# A minibinder against a hydrophobic surface of a bacterial SRPBCC family protein

The binder covered a largely hydrophobic surface on a bacterial SRPBCC family protein, formed by a helical stretch, neighbouring strands and several loops, including the N-terminal segment. The 70-residue minibinder met this surface with its first two helices. All structures and binding effects described here were computed, and however plausible, none was measured.

Target sequence: MPLTLFQGLTSPEQVLSPHRLAREQIVPIPLECVFDFFADAGNLESITPPWLNFRIVTPRPIEMRQGTLIDYVIRWSGIPLRWRTEIREWNPPHKFVDVQLIGPYRLWHHLHEFEECEVGGKPATRMRDVVHYALPATGVSWLAHDLVVRKDLGRIFDFRRDAIDACFGMKGGDANQRIHAQNNA

Starting binder sequence: DDEREAVREKVRMLREAMRSPEAPDEITLFLMLAVADVLAEQMRDLGFPPRETAEFLDEVVGYVRRELAR

Predicted complex (target, then binder):
């Protein structure tokens, strides 16, 4: 049975000094196509590392809009963690924000931005992820962040970057071959 | 040396967290185990006596087991 964790804070302003992770990535695909990929909650499984055993448990289909709730379970070092996400903002095709309502963080606020650009004179998309997060306020939180959490999040977003590059770098749209890490055995 | 002393300071910080009067939640106990695992590996890499590393790990695991049993 997955752990039931915090009803978290949902705005970075509610935490004095939240941690911040920021990533930027350019993909050679037009803006609306990229946004549509991320707007389909089912695609999240394909870009999540296999060691997390990520599974959406909200019944499908999931209509993405402001206020949508998505429940999922991950296994972090074998520990099942329940996570409830709210889509706090939904501004297609440029932006959405998801926040943790229930999960392991005291704060999780994830801004997704998408902006039209060009690569080699052809339409492309600049994607930007900004996560503000905080751990539970305990005497161990600094150590846990320094030694464990920051690196684990870095590895998760590195995998996500590589999976997205493989998905959008392939001609003919056969995205299943190289980004389904679950078949790496 | 400086690297070994830095690890000893982090071990001391974890020990202080285990002495806190505030009862830890389950995610905090998981984080303590994850931190202890990383610190034990650093202790081995830096040549700490194996007994010292084992005693540290036993202390953390024992604490977590007691808190989960409440």
């Amino acid at each position: 049975m997955p752990l039931t964790l915090f009803q978290g804070l949902t705005s970075p302003e509610q935490v004095l000094s939240p941690h911040r992770l920021a990533r930027e990535q350019i993909v050679p695909i037009p803006l609306e196509c990229v946004f549509d990929f991320f707007a389909d909650a089912g695609n999240l499984e394909s870009i999540t590392p296999p060691w997390l055993n990520f599974r959406i448990v909200t019944p499908r289909p999931i209509e993405m809009r402001q206020g949508t709730l998505i429940d999922y379970v991950i296994r972090w070092s074998g520990i099942p963690l329940r996570w409830r996400t709210e889509i706090r903002e939904w501004n297609p095709p440029h932006k959405f924000v998801d926040v943790q309502l229930i999960g392991p963080y005291r704060l999780w606020h994830h801004l997704h931005e998408f902006e039209e650009c060009e690569v080699g004179g052809k339409p492309a998309t600049r994607m930007r992820d900004v996560v503000h997060y905080a751990l539970p306020a305990t005497g161990v939180s600094w150590l846990a962040h320094d030694l464990v959490v920051r690196k684990d999040l870095g590895r998760i977003f590195d995998f996500r970057r590589d999976a997205i590059d493989a998905c959008f770098g392939m001609k003919g749209g056969d995205a299943n071959q190289r980004i389904h890490a679950q078949n790496n055995a | 040396d400086d690297e070994r002393e830095a690890v000893r300071e982090k071990v001391r910080m974890l020990r202080e967290a285990m002495r806190s009067p505030e009862a830890p939640d389950e995610i905090t106990l998981f984080l303590m185990l994850a931190v202890a695992d990383v610190l034990a590996e650093q202790m081995r890499d830096l040549g700490f006596p194996p007994r010292e590393t084992a005693e540290f790990l036993d202390e953390v695991v024992g604490y977590v087991r007691r808190e989960l049993a409440r």

In the starting model, the binder's first helix lay against target residues Gly139, Trp142, Leu143 and Asp146. Its second helix ran from target Leu3 and Pro104, past Trp76 and Ile79, to Leu147 and Val148. Each mutant carried one mutation of the binder and was compared with the best design so far.

## The first helix and the connecting loop

Lys10His was predicted to destabilize the complex. In the starting design, Lys10 packed against target Leu143 and formed a salt bridge with Asp146. Histidine is shorter and mostly uncharged, so it probably reproduced neither role well, although the mutant's pose was too uncertain to confirm this.

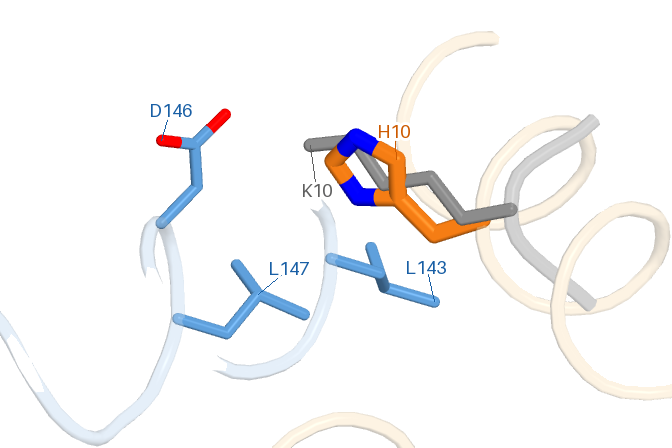
Lys10His beside target Leu143, Asp146 and Leu147, with the old side chain gray, the new one orange and target residues blue. In every panel, a dashed line is a polar contact in that particular model; the discussion ignores those that don't recur across predictions.

With Asp25Phe, predicted binding was greatly reduced. Asp25, in the loop between the helices, had only grazed target Phe6. The mutant could not be placed reliably, and the loss of so marginal a contact did not explain the effect.

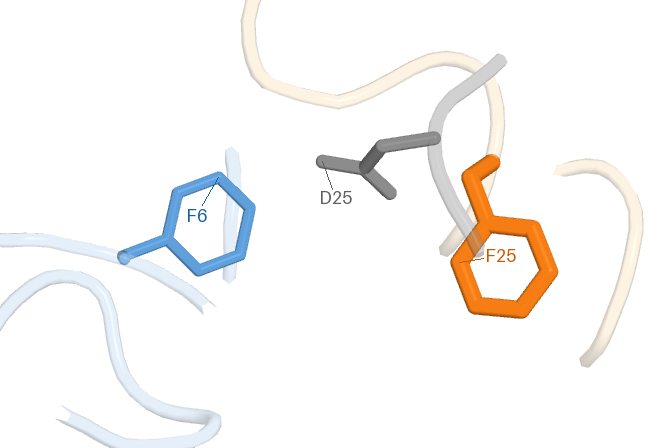
Asp25Phe, overlaid on the earlier pose, near target Phe6.

## Around the target's helical stretch

Val38Ser was expected to hurt binding badly. Val38, on the second helix, had packed against target Leu147, and no dependable pose emerged with serine. A small hydroxyl side chain probably covered the leucine poorly, and serine is also a weak helix former.

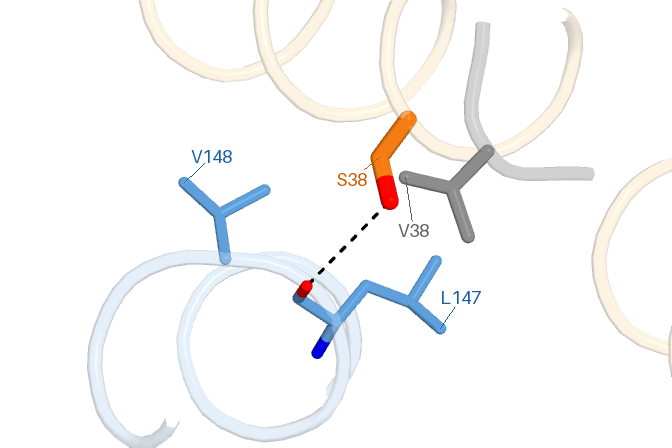
Val38Ser beside target Leu147 and Val148.

Ala17Val was predicted to diminish binding sharply. Ala17, on the first helix, had rested on target Gly139, where the lack of a side chain allows a close approach. The mutant's placement was uncertain, but branched valine may have been too bulky for that gap.

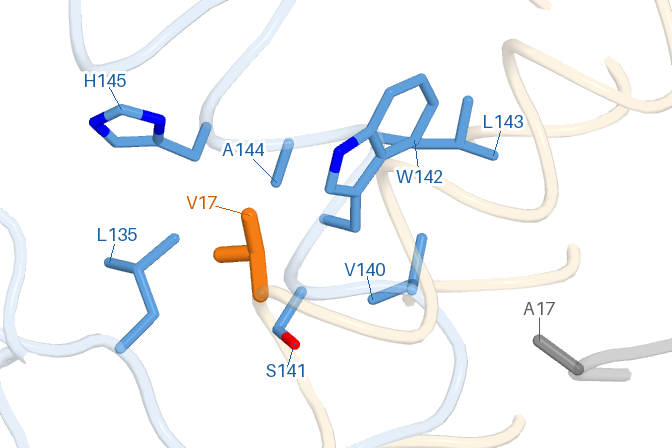
Ala17Val, overlaid on the earlier pose, with target Leu135 and the stretch from Val140 to His145.

Val35Trp was predicted to destabilize the complex severely. Val35 had sat against target Leu143 and Ala144, in the middle of the interface. The mutant had no well-defined binding mode, plausibly because an indole ring could not fit in a space suited to valine.

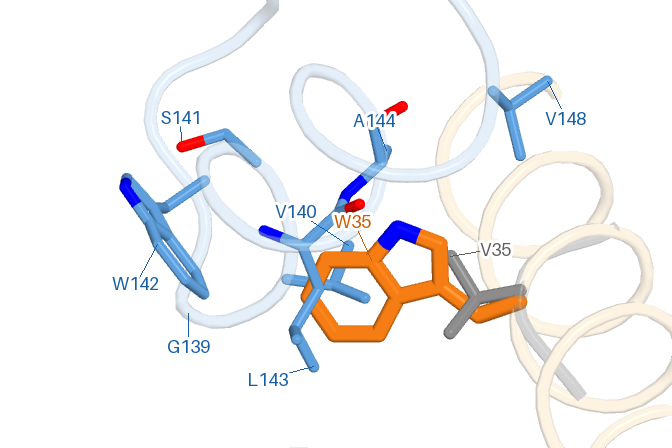
Val35Trp, overlaid on the earlier pose, with target residues including Val140, Leu143, Ala144 and Val148.

## The loop and the second helix

Asp25Ser left predicted binding essentially unchanged. The binder adopted a different pose, in which Ser25 brushed target Asp152, whereas Asp25 had brushed Phe6. Neither contact was substantial, and the starting design remained the best so far.

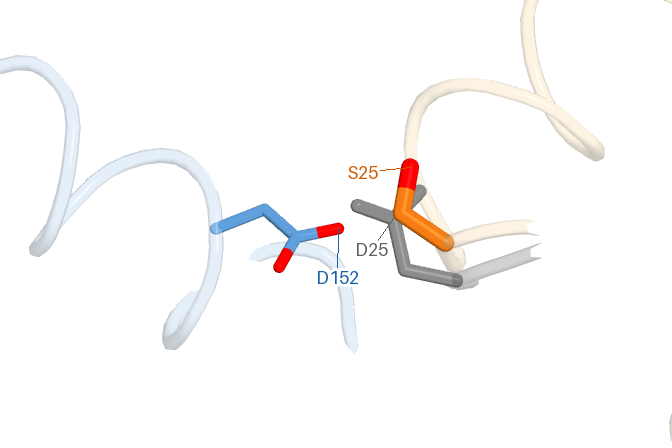
Asp25Ser near target Asp152, with the earlier binder overlaid on the new pose.

Ala34Arg was predicted to boost binding greatly. Ala34 had packed only against target Val148. Arginine kept that contact and added a hydrogen bond to Ser77 and a salt bridge with Asp152. Its long aliphatic stem apparently suited the hydrophobic surface while carrying a charged tip to polar partners at the border. The salt bridge between binder Lys10 and target Asp146 was lost, but the gain evidently outweighed any cost. This mutant became the best design so far, and Arg34 was carried forward.

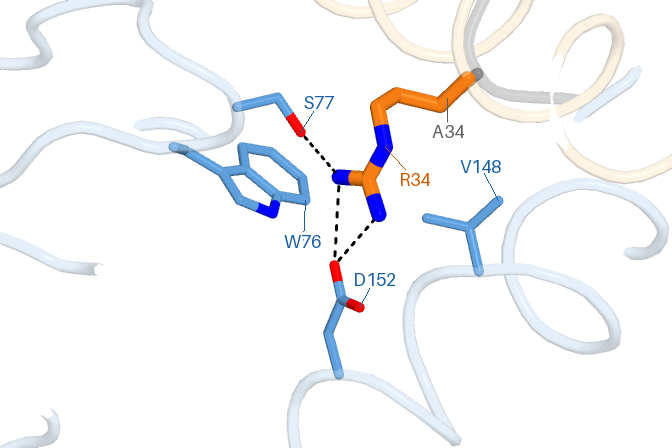
Ala34Arg with target Trp76, Ser77, Val148 and Asp152.

On this new background, Leu39Lys greatly reduced predicted binding. Leu39 had packed against target Leu147, and the lysine mutant gave no trustworthy pose. The mutation probably traded a good hydrophobic pairing for a positive charge with no suitable partner.

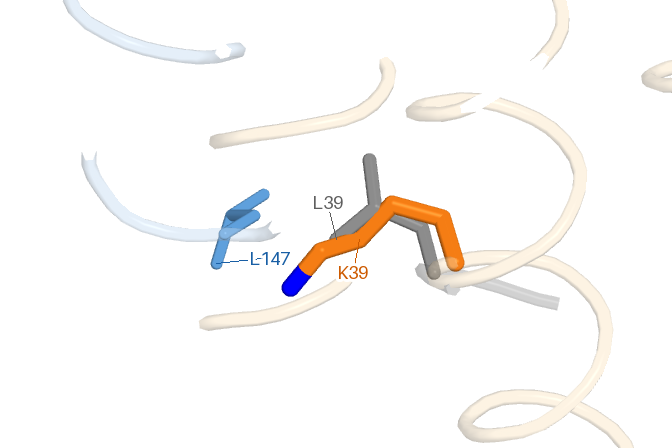
Leu39Lys beside target Leu147.

## Opposite target Val140 and Leu143

Leu14Glu was expected neither to help nor to hurt, and it was not kept. Both leucine and glutamate made only glancing contact with target Val140 and Leu143. This position on the first helix seemed peripheral enough to tolerate a charge.

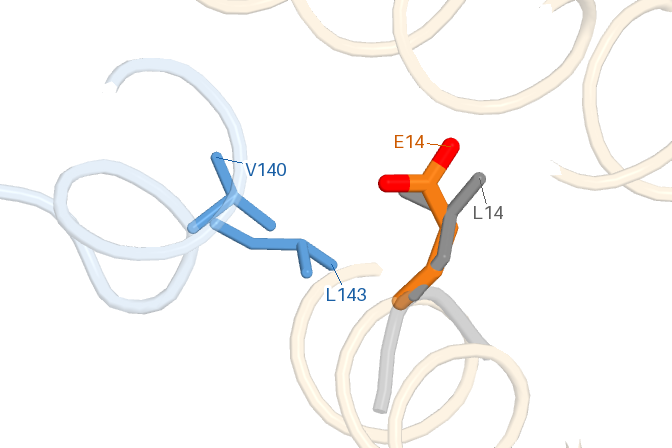
Leu14Glu near target Val140 and Leu143.

For Val35Asp, predicted binding fell steeply. The packing of Val35 against target Leu143 and Ala144 gave way to an uncertain pose. Aspartate is close to valine in size, so the likely problem was the cost of burying a carboxylate against nonpolar side chains.

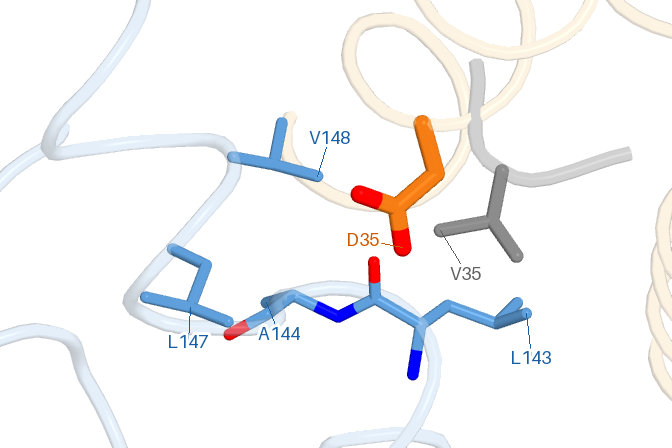
Val35Asp with target Leu143, Ala144, Leu147 and Val148.

Ala17Met was predicted to destabilize the complex strongly. In the best design so far, Ala17 only just reached target Val140. Methionine packed against both Gly139 and Val140, but binder Glu26 lost its packing against target Leu3. Together with the valine result, this suggested that extra bulk at position 17 disturbed the seating of the binder, even when it added local contact.

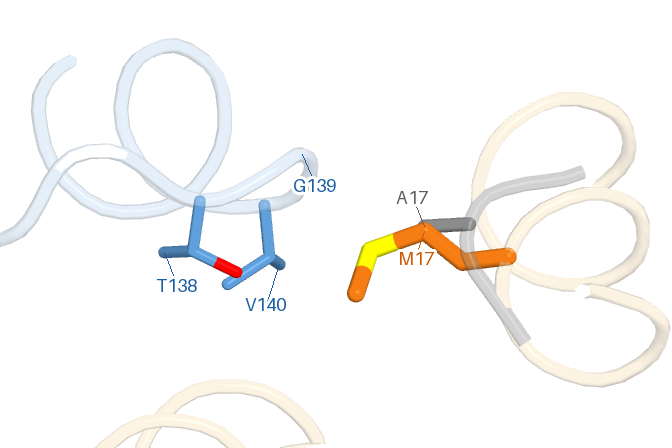
Ala17Met with target Thr138, Gly139 and Val140.

## From the connecting loop to the middle of the second helix

Asp25Phe, now made alongside Arg34, left predicted binding about the same and was not retained. Asp25 had lightly touched target Pro136, whereas phenylalanine packed against Phe6 and Pro136. Binder Ala17 also gained packing against target Val140, as did binder Ile27 against target Trp76, without net benefit. The same mutation had been very costly in the starting design, so its effect depended on the background, perhaps because Arg34 held the pose more firmly.

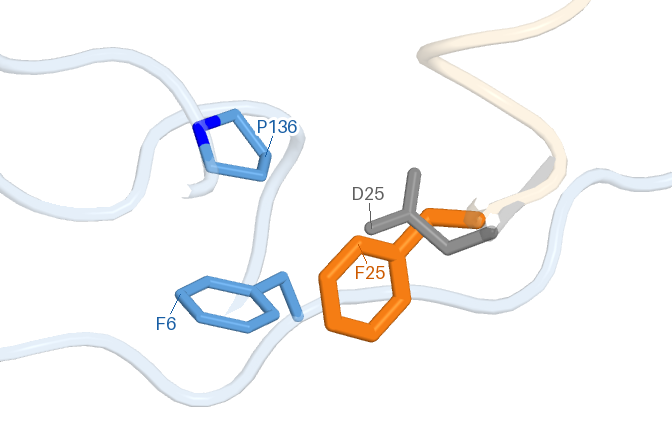
Asp25Phe with target Phe6 and Pro136.

Val35Trp, also repeated with Arg34 present, was again expected to hurt binding severely. Where valine had fitted against target Leu143 and Ala144, tryptophan left the binder without a credible pose. The added polar contacts of Arg34 apparently could not offset crowding at the centre.

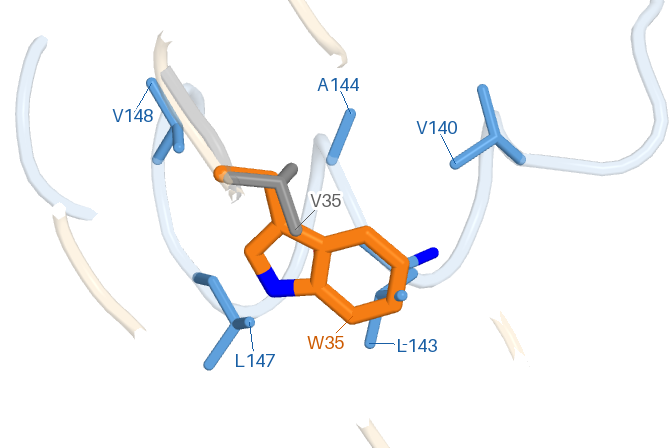
Val35Trp, overlaid on the earlier pose, with target Val140, Leu143, Ala144, Leu147 and Val148.

Leu31Ile was predicted to diminish binding greatly. Both isomers packed against target Trp76 and Ala144, and the mutant even regained the salt bridge from binder Lys10 to target Asp146, so the contacts did not account for the result. Isoleucine branches closer to the backbone, which may have spoiled the fit or strained the helix.

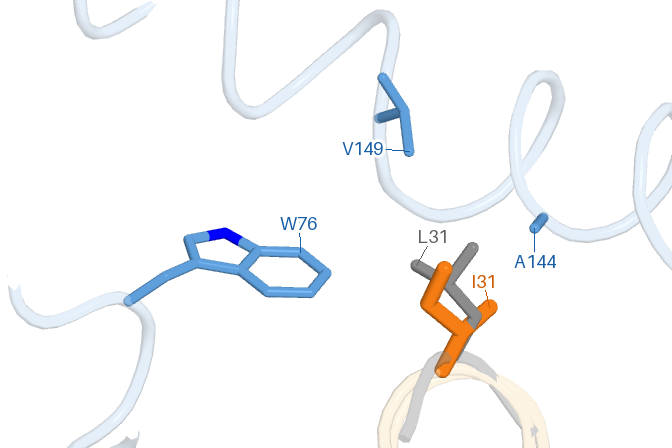
Leu31Ile with target Trp76, Ala144 and Val149.

## The target's N-terminal segment and the first helix

Glu26Ile improved predicted binding. Glu26, at the start of the second helix, had packed against target Leu3 and formed a hydrogen bond with the backbone of Thr4. Isoleucine gave up that bond but kept the Leu3 contact, and the neighbouring Ile27 gained packing against target Trp76. A nonpolar side chain was probably a better match for the leucine, and an exposed hydrogen bond may have been worth little in competition with water. Ile26 was carried forward with Arg34 in the new best design so far.

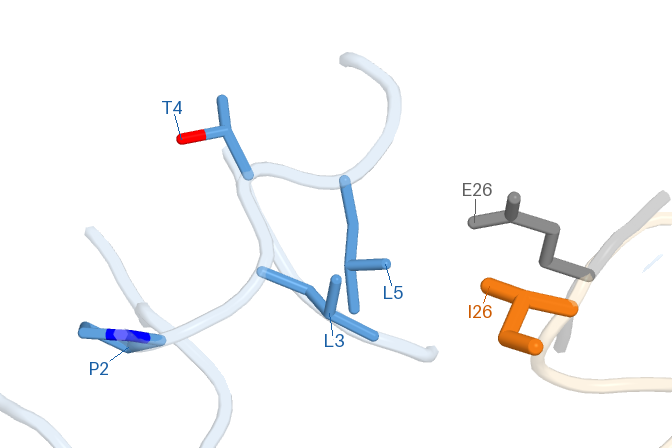
Glu26Ile with target Pro2, Leu3, Thr4 and Leu5.

Leu14Phe was predicted to destabilize the complex. Leu14 had only skimmed target Val140 and Leu143, while phenylalanine packed against Leu143, and binder Ala17 gained contact with target Gly139. These additions did not explain the decline. Since glutamate had been tolerated here, the rigid ring may have shifted the first helix unfavorably.

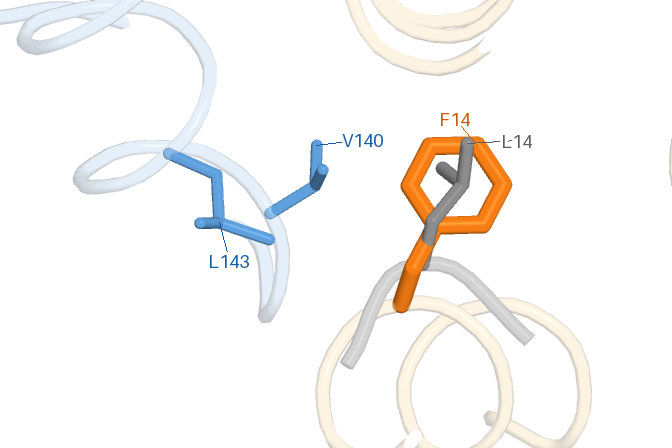
Leu14Phe with target Val140 and Leu143.

## What the target favored

The best design overall was Glu26Ile/Ala34Arg. Its predicted binding was much improved over the start, and its interface was modelled with confidence.

Final binder sequence: DDEREAVREKVRMLREAMRSPEAPDIITLFLMLRVADVLAEQMRDLGFPPRETAEFLDEVVGYVRRELAR

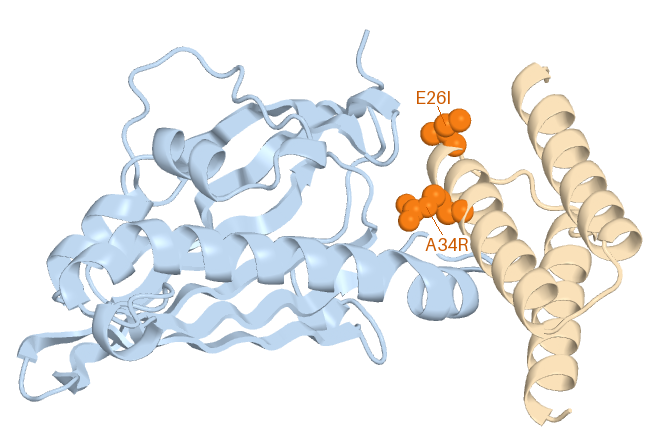
The final complex, with the target pale blue, the binder pale orange and the side chains of Ile26 and Arg34 as orange spheres.

The predictions favored a closely fitted hydrophobic core on the binder's second helix: Leu31 against target Trp76, Leu135 and Ala144, Val35 against Leu143 and Ala144, and Leu39 against Leu147. Binder Ile27, Thr28, Phe30, Met32 and Met13 extended this surface, although none was varied. At the borders, the models preferred arginine at position 34, reaching target Ser77 and Asp152, and nonpolar isoleucine at position 26, against target Leu3. Lysine was favored over histidine at position 10, where it finally packed against target Leu143 and Leu147 without the original salt bridge.

The predictions argued against enlarging Ala17 or Val35, placing a charge at 35 or 39, changing the branching at 31, and, at least in the starting design, putting serine at 38. Positions 14 and 25 accepted some polar replacements, but phenylalanine brought no benefit at either and could be costly. Added contact alone was therefore a poor guide, and the models favored preserving the fit of the core while matching the chemistry of the target's rim.